The target is an orphan protein from Pseudoalteromonas tunicata.

Target sequence: MSQAEQKLSEITQDKSCDASYQCRVLAIGEKACGGASEYLIFSSKNTSTEHAEHLASEITSFEQIYNKQNQALATCQHLLPPQTLCINSSCQEYKLIKP

Starting binder: GKIIELIVPLNEKEIVAYRVEFTIDGIEVNIYFIVKNKKLKIIIESKDPEGRVKQKQYEVEPKDGNVTLDVSKLGSIKVRVIKLDENTVKFIIN

Structure prediction before any mutation:
Amino acid sequence: MSQAEQKLSEITQDKSCDASYQCRVLAIGEKACGGASEYLIFSSKNTSTEHAEHLASEITSFEQIYNKQNQALATCQHLLPPQTLCINSSCQEYKLIKP
Amino acid sequence: GKIIELIVPLNEKEIVAYRVEFTIDGIEVNIYFIVKNKKLKIIIESKDPEGRVKQKQYEVEPKDGNVTLDVSKLGSIKVRVIKLDENTVKFIIN
Repeated sequence: MSQAEQKLSEITQDKSCDASYQCRVLAIGEKACGGASEYLIFSSKNTSTEHAEHLASEITSFEQIYNKQNQALATCQHLLPPQTLCINSSCQEYKLIKP
Repeated sequence: GKIIELIVPLNEKEIVAYRVEFTIDGIEVNIYFIVKNKKLKIIIESKDPEGRVKQKQYEVEPKDGNVTLDVSKLGSIKVRVIKLDENTVKFIIN
């Protein structure tokens, strides 16, 4: 686990929010076939969006270099970004059911 | 006006949302019916033409009744709640 991953986890741990515009989705890393390795929900209330995005870009850059150097092959199952709302003052993931 | 009906199971272990959307006088309105562990919440968001978003949240009992949702300066939306059985409610939006 890189220092960037540990720091990103630390600064995004506080999910508290006042409204849903503060609840953000961050794409992290890059699979060998392209696309994010994971998604992280964070709140911009007490976490700098710029800081979180910078750390995520460092992780993504590392994985891009790793994939090129190792010519990694992977079955491409694309992760979908989670959906998030501020529910009970915390950024929470929800599953949308279309009526 | 159009009548919208939603049948919502109450026994969801994960957070599940049903979304209904309207546009009123250029204002985009999204209503989310949130269910987890037999608890109901309604979240209403409005987005004005300038992109500013406002939201309000309402705790809802899973029993027959009505909930009035404030849509800022636009007035209100009434939601009728009908308990179909112990694990299911129906929402009617006019």

All structures and binding changes here are computed, not measured, and reflect how a structure prediction model rates each variant's interface.

## Step 1

Problem: Binder A17 touches target Y94 and pairs its backbone with target K95 and I97, while binder Y32 touches target L85. Are A17→L and Y32→Q worth making?

Solution: Probably not; binding is predicted to fall sharply. No reliable complex emerges. Leucine may crowd the paired strands, or glutamine may cover the hydrophobic L85 poorly.

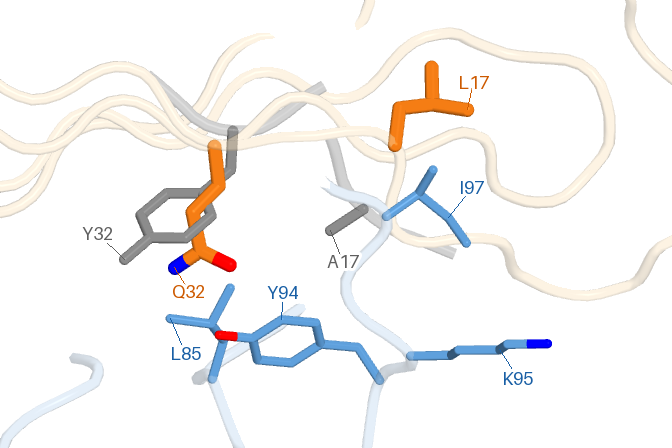
A17→L and Y32→Q overlaid on the earlier pose near target L85, Y94, K95 and I97, with old side chains gray, new ones orange and target residues blue. In every panel, a dashed line is a polar contact in that particular model; the description keeps to bonds found in a majority of the models.

## Step 2

Problem: Binder R19 rests against target L96. Does R19→Y tend to improve or spoil binding?

Solution: It is predicted to spoil it. The pose becomes uncertain; perhaps a rigid ring fits here less easily than flexible arginine.

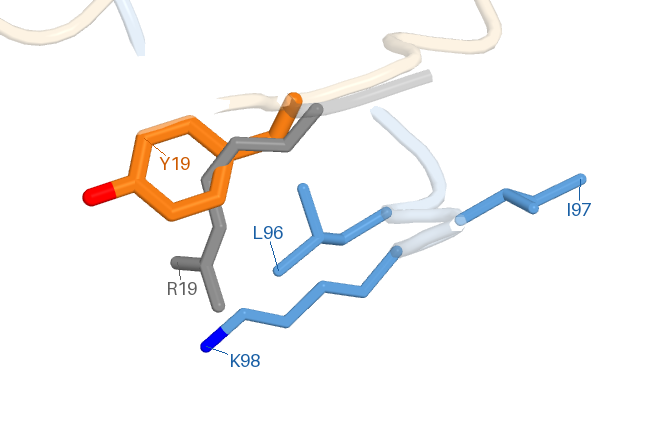
R19→Y near target L96, I97 and K98.

## Step 3

Problem: Binder L6 touches target P99. Does L6→I make the binder bind better?

Solution: No, predicted binding stays about the same, so L6 remains. Isoleucine also reaches P99, suggesting either hydrophobic shape serves.

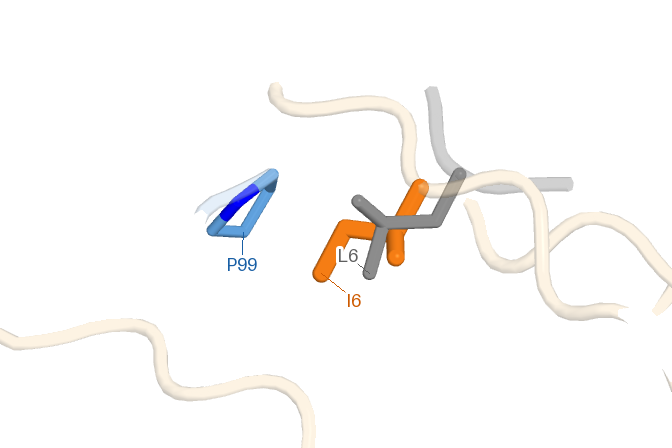
L6→I beside target P99.

## Step 4

Problem: Binder K41 touches target I87 and hydrogen-bonds to target N88; binder I43 grazes target C86 and I87. How does K41→E with I43→A compare with the best design so far?

Solution: It is predicted to bind far more weakly, with no dependable pose. Both side chains shorten, possibly uncovering I87, and the charge reversal may contribute.

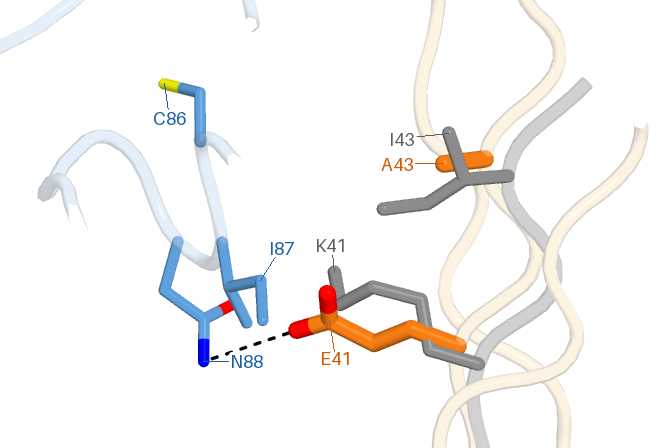
K41→E and I43→A near target C86, I87 and N88.

## Step 5

Problem: Binder V16 touches target I97, and binder Q57 hydrogen-bonds to target C86's backbone. Is it true that V16→Q with Q57→L would impair recognition?

Solution: True, recognition is predicted to suffer. The placement is unreliable, but glutamine probably suits I97 less well, and leucine's side chain cannot hydrogen-bond.

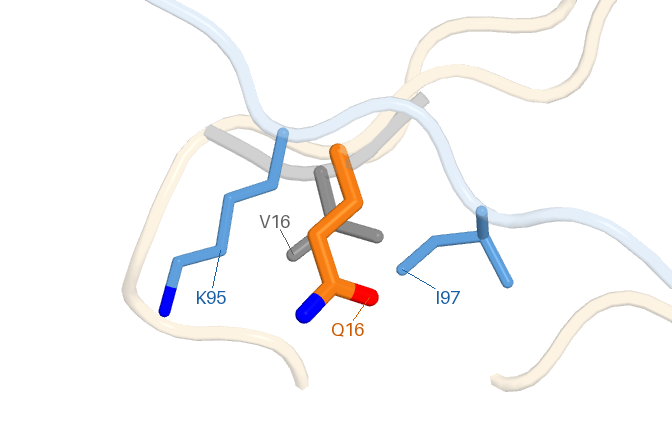
V16→Q near target K95 and I97.

## Step 6

Problem: Binder A17 sits against target Y94; binder Q55 touches target A19 and hydrogen-bonds to target S20. Are A17→I and Q55→E worthwhile?

Solution: Probably not; a large loss of binding is predicted, without a credible pose. Isoleucine may be too bulky, or glutamate unwelcome near the acidic target D18.

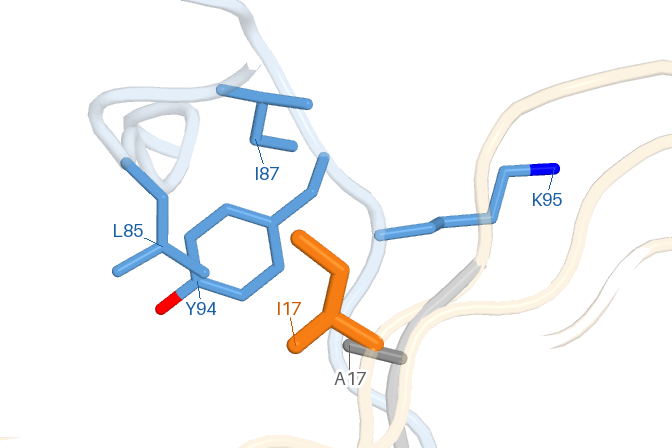
A17→I near target L85, I87, Y94 and K95.

## Step 7

Problem: At those same contacts with target Y94, A19 and S20, do binder substitutions A17→W and Q55→S help or harm binding?

Solution: They are predicted to harm it greatly. No trustworthy complex forms. Tryptophan could wedge the paired strands apart, while serine may fall short of the target.

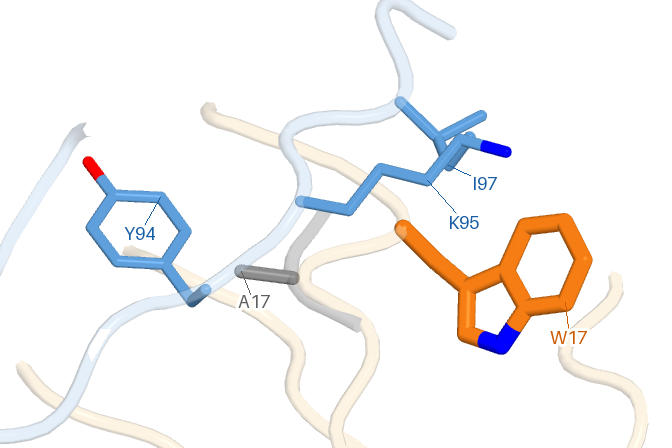
A17→W overlaid on the earlier pose near target Y94, K95 and I97.

## Step 8

Problem: Binder Y32 covers target L85, and binder Q57 bonds to target C86's backbone. Do Y32→K and Q57→N improve binding?

Solution: No, the variant is predicted to bind worse, and its position is uncertain. The lost ring or the amide's shorter reach could be responsible.

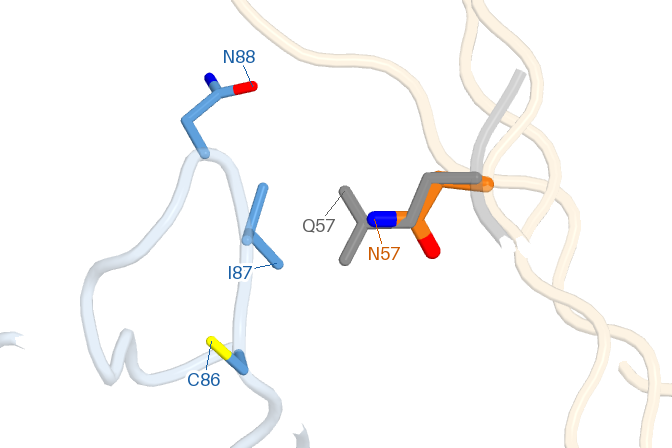
Q57→N overlaid on the earlier pose near target C86, I87 and N88.

## Step 9

Problem: Binder A17 meets target Y94, and binder Q57 meets target C86. How does the variant with A17→V and Q57→E bind?

Solution: More weakly than the best design so far, by prediction, with no clear pose. Valine adds bulk, and glutamate cannot donate a hydrogen bond to a backbone carbonyl; either might matter.

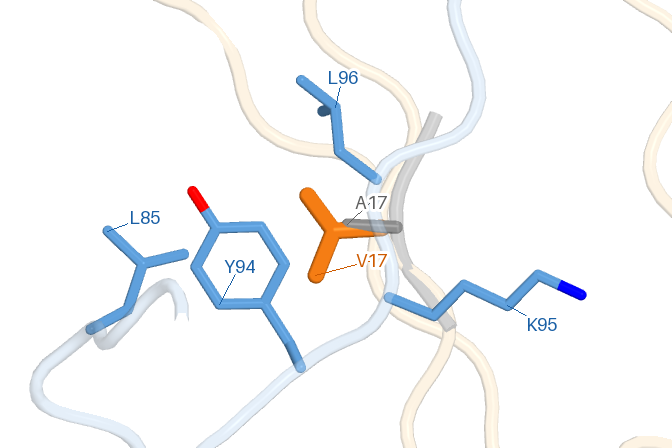
A17→V near target L85, Y94, K95 and L96.

## Step 10

Problem: Binder K13 and V53 make no lasting target contact. Would K13→S with V53→Y impair recognition?

Solution: No, recognition is predicted to improve, and both substitutions carry forward. Binder Y53 now reaches target Y21, although binder Q55 loses its bond to target S20's backbone. With binder S13 still out of contact, aromatic packing is the likelier cause, though it is not tested alone.

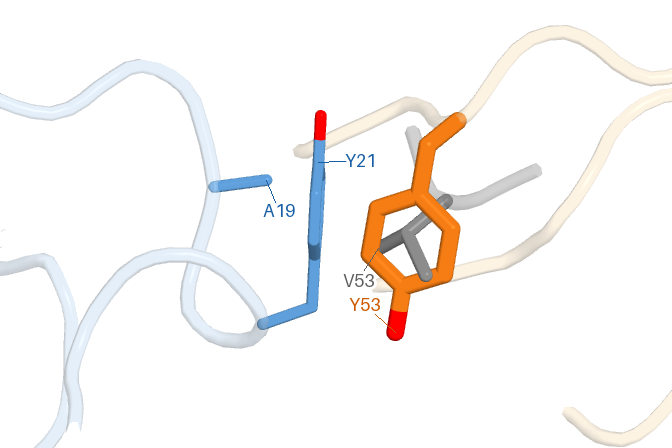
V53→Y near target A19 and Y21, with the old binder overlaid on the new pose.

## Step 11

Problem: Binder A17 and Y18 touch target Y94 and I97, respectively. Are A17→V and Y18→D worth trying?

Solution: Probably not; predicted binding drops steeply and the pose is unresolved. Aspartate replaces a ring with a charge beside the hydrophobic I97, which may compound crowding from valine.

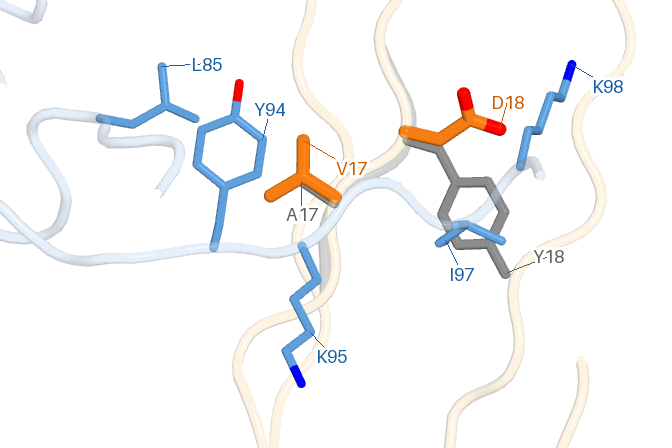
A17→V and Y18→D near target L85, Y94, K95, I97 and K98.

## Step 12

Problem: Binder R19 touches target L96 and lies near the similarly charged target K98. Does R19→P tend to help or hurt?

Solution: It is predicted to hurt binding. Proline touches both residues and removes the like charge, but probably suits a strand poorly. Like tyrosine, it lacks arginine's flexible reach.

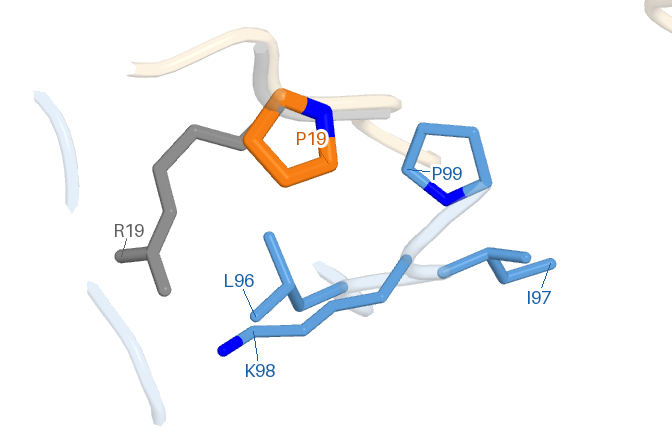
R19→P near target L96, I97, K98 and P99.

## Step 13

Problem: Binder Y32 lies against target L85. Does Y32→K alone strengthen binding?

Solution: No, predicted binding is far worse, with no convincing pose. This isolates position 32 and suggests that L85 prefers a broad ring to a slender, charged neighbor.

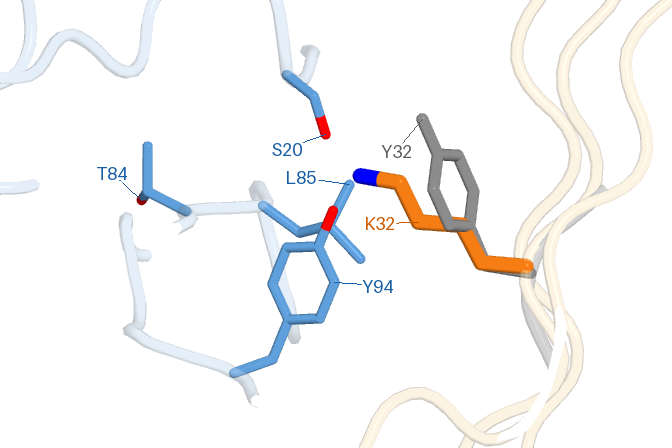
Y32→K overlaid on the earlier pose near target S20, T84, L85 and Y94.

## Step 14

Problem: Binder E14, in a loop, only brushes target K95. How does E14→Y compare with the best design so far?

Solution: It is expected to bind more weakly. Tyrosine also just brushes K95, and binder E45 loses a hydrogen bond to target S20's backbone. Glutamate may have supplied a useful attraction to the lysine.

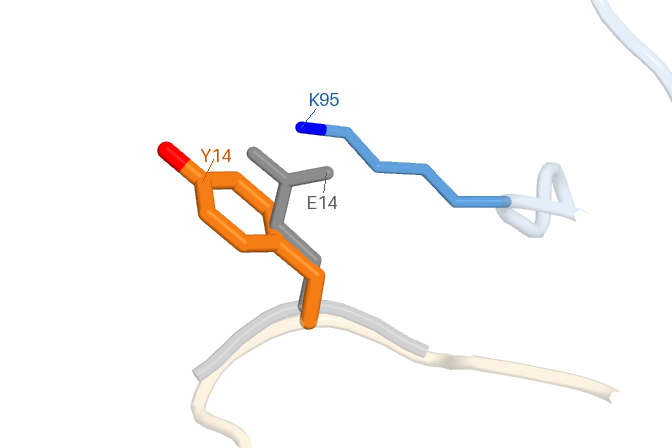
E14→Y near target K95.

## Step 15

Problem: Binder A17 touches target Y94, and binder E59 grazes target N88. Is it true that A17→V with E59→D would impair recognition?

Solution: True, and severely so in the prediction. Valine keeps alanine's contacts and adds target L85, while aspartate loses touch. Binder I43 leaves target I87 and binder E45 loses its bonds to target S20, though binder Q55 regains one to that residue's backbone. The extra bulk may shift the interface.

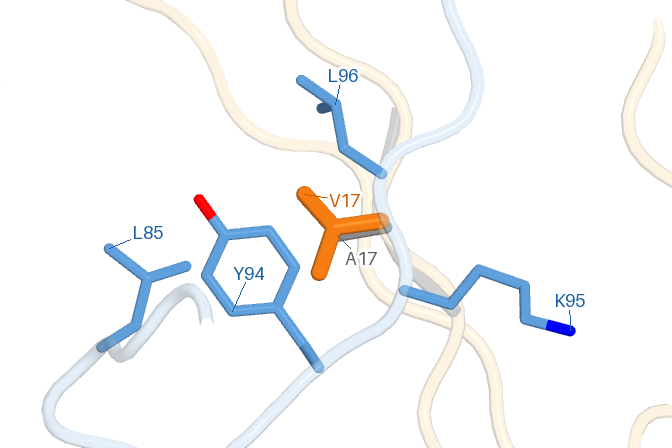
A17→V near target L85, Y94, K95 and L96.

## Step 16

Problem: Binder Q55 now touches target A19 and hydrogen-bonds to target C86's backbone. Is Q55→F worth it?

Solution: Probably, yes. A gain in binding is predicted, and it carries forward. The ring lies against target A19, S20 and C86. Binder Q57 gains a hydrogen bond to target N88 as binder K41 loses its own, and binder E45 loses its bonds to S20. Broader packing apparently outweighs the lost polar contacts.

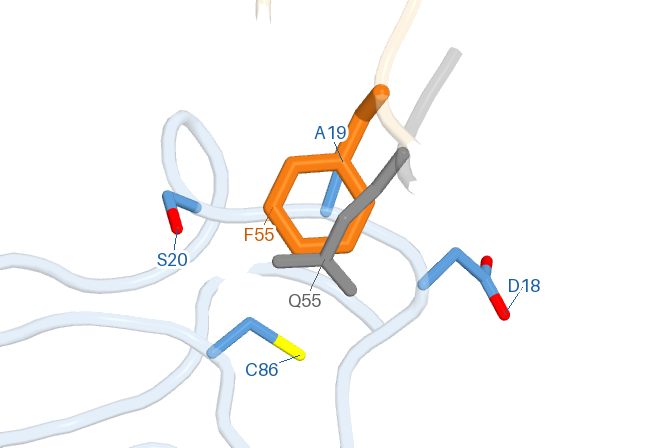
Q55→F near target D18, A19, S20 and C86.

## Step 17

Problem: Binder A17 still touches target Y94 and pairs with target K95 and I97; binder K54 has no stable contact. Do A17→G and K54→G improve or spoil binding?

Solution: They are predicted to improve it, and both are kept. Binder G17 retains the backbone bonds but gives up Y94, binder G54 makes no lasting contact, and binder I15 and I34 leave target I87. These losses do not explain the gain. Glycine at 17 might ease strand pairing, but neither substitution is tested alone.

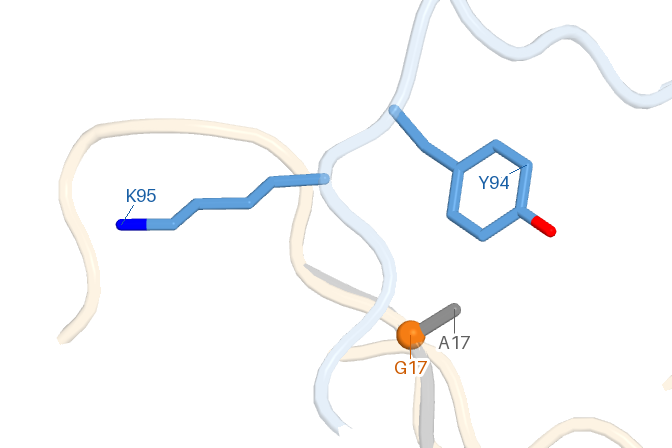
A17→G near target Y94 and K95.

## Step 18

Problem: Binder N11 and T23 have no persistent target contact. Do N11→D and T23→I make it bind better?

Solution: No, predicted binding is about the same, so neither is kept. Both remain out of contact, which probably explains the indifference.

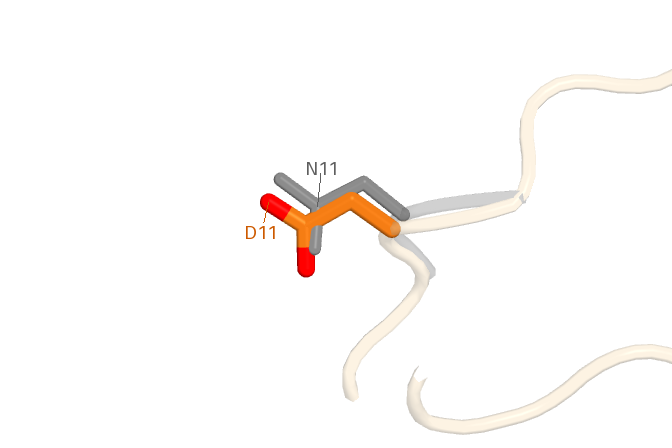
N11→D, with no target residue close enough to draw.

## What the target wants

The best design overall combines K13→S, A17→G, V53→Y, K54→G and Q55→F. It has a confidently modelled interface and is predicted to bind far better than the start.

Final binder: GKIIELIVPLNESEIVGYRVEFTIDGIEVNIYFIVKNKKLKIIIESKDPEGRYGFKQYEVEPKDGNVTLDVSKLGSIKVRVIKLDENTVKFIIN

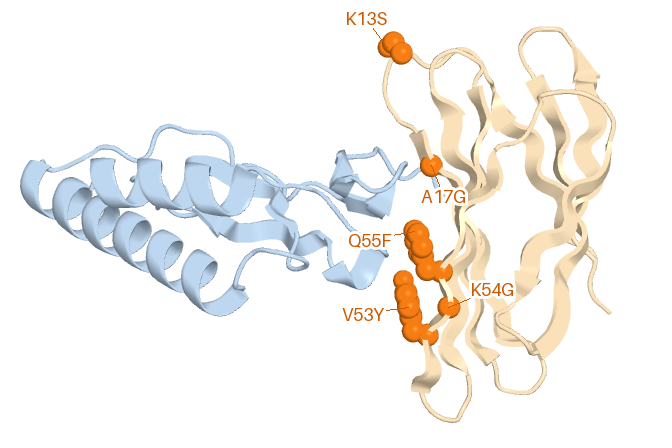
The final complex, with the target pale blue, the binder pale orange and changed side chains as orange spheres.

The predictions favor backbone pairing of binder positions 15 and 17 with target K95 and I97, using glycine or alanine at 17. Every variant with a larger residue there fares worse, though each carries a second substitution.

Around this pairing, they favor nonpolar packing: binder I15 against target Q92 and Y94, V16 and Y18 against target I97, leucine or isoleucine at 6 against target P99, and the long chains of K41 and I43 against target I87. Aromatic rings suit binder 32 at target L85, 53 at target A19 and Y21, and 55 at target D18, A19, S20 and C86. Binder Q57 supplies hydrogen bonding to target N88.

The predictions argue against lysine at binder 32, tyrosine or proline in place of binder R19, and tyrosine in place of binder E14. Paired substitutions also caution, less directly, against polar replacements at binder 16 and 18, shortening 41 and 43, and giving up glutamine at 57.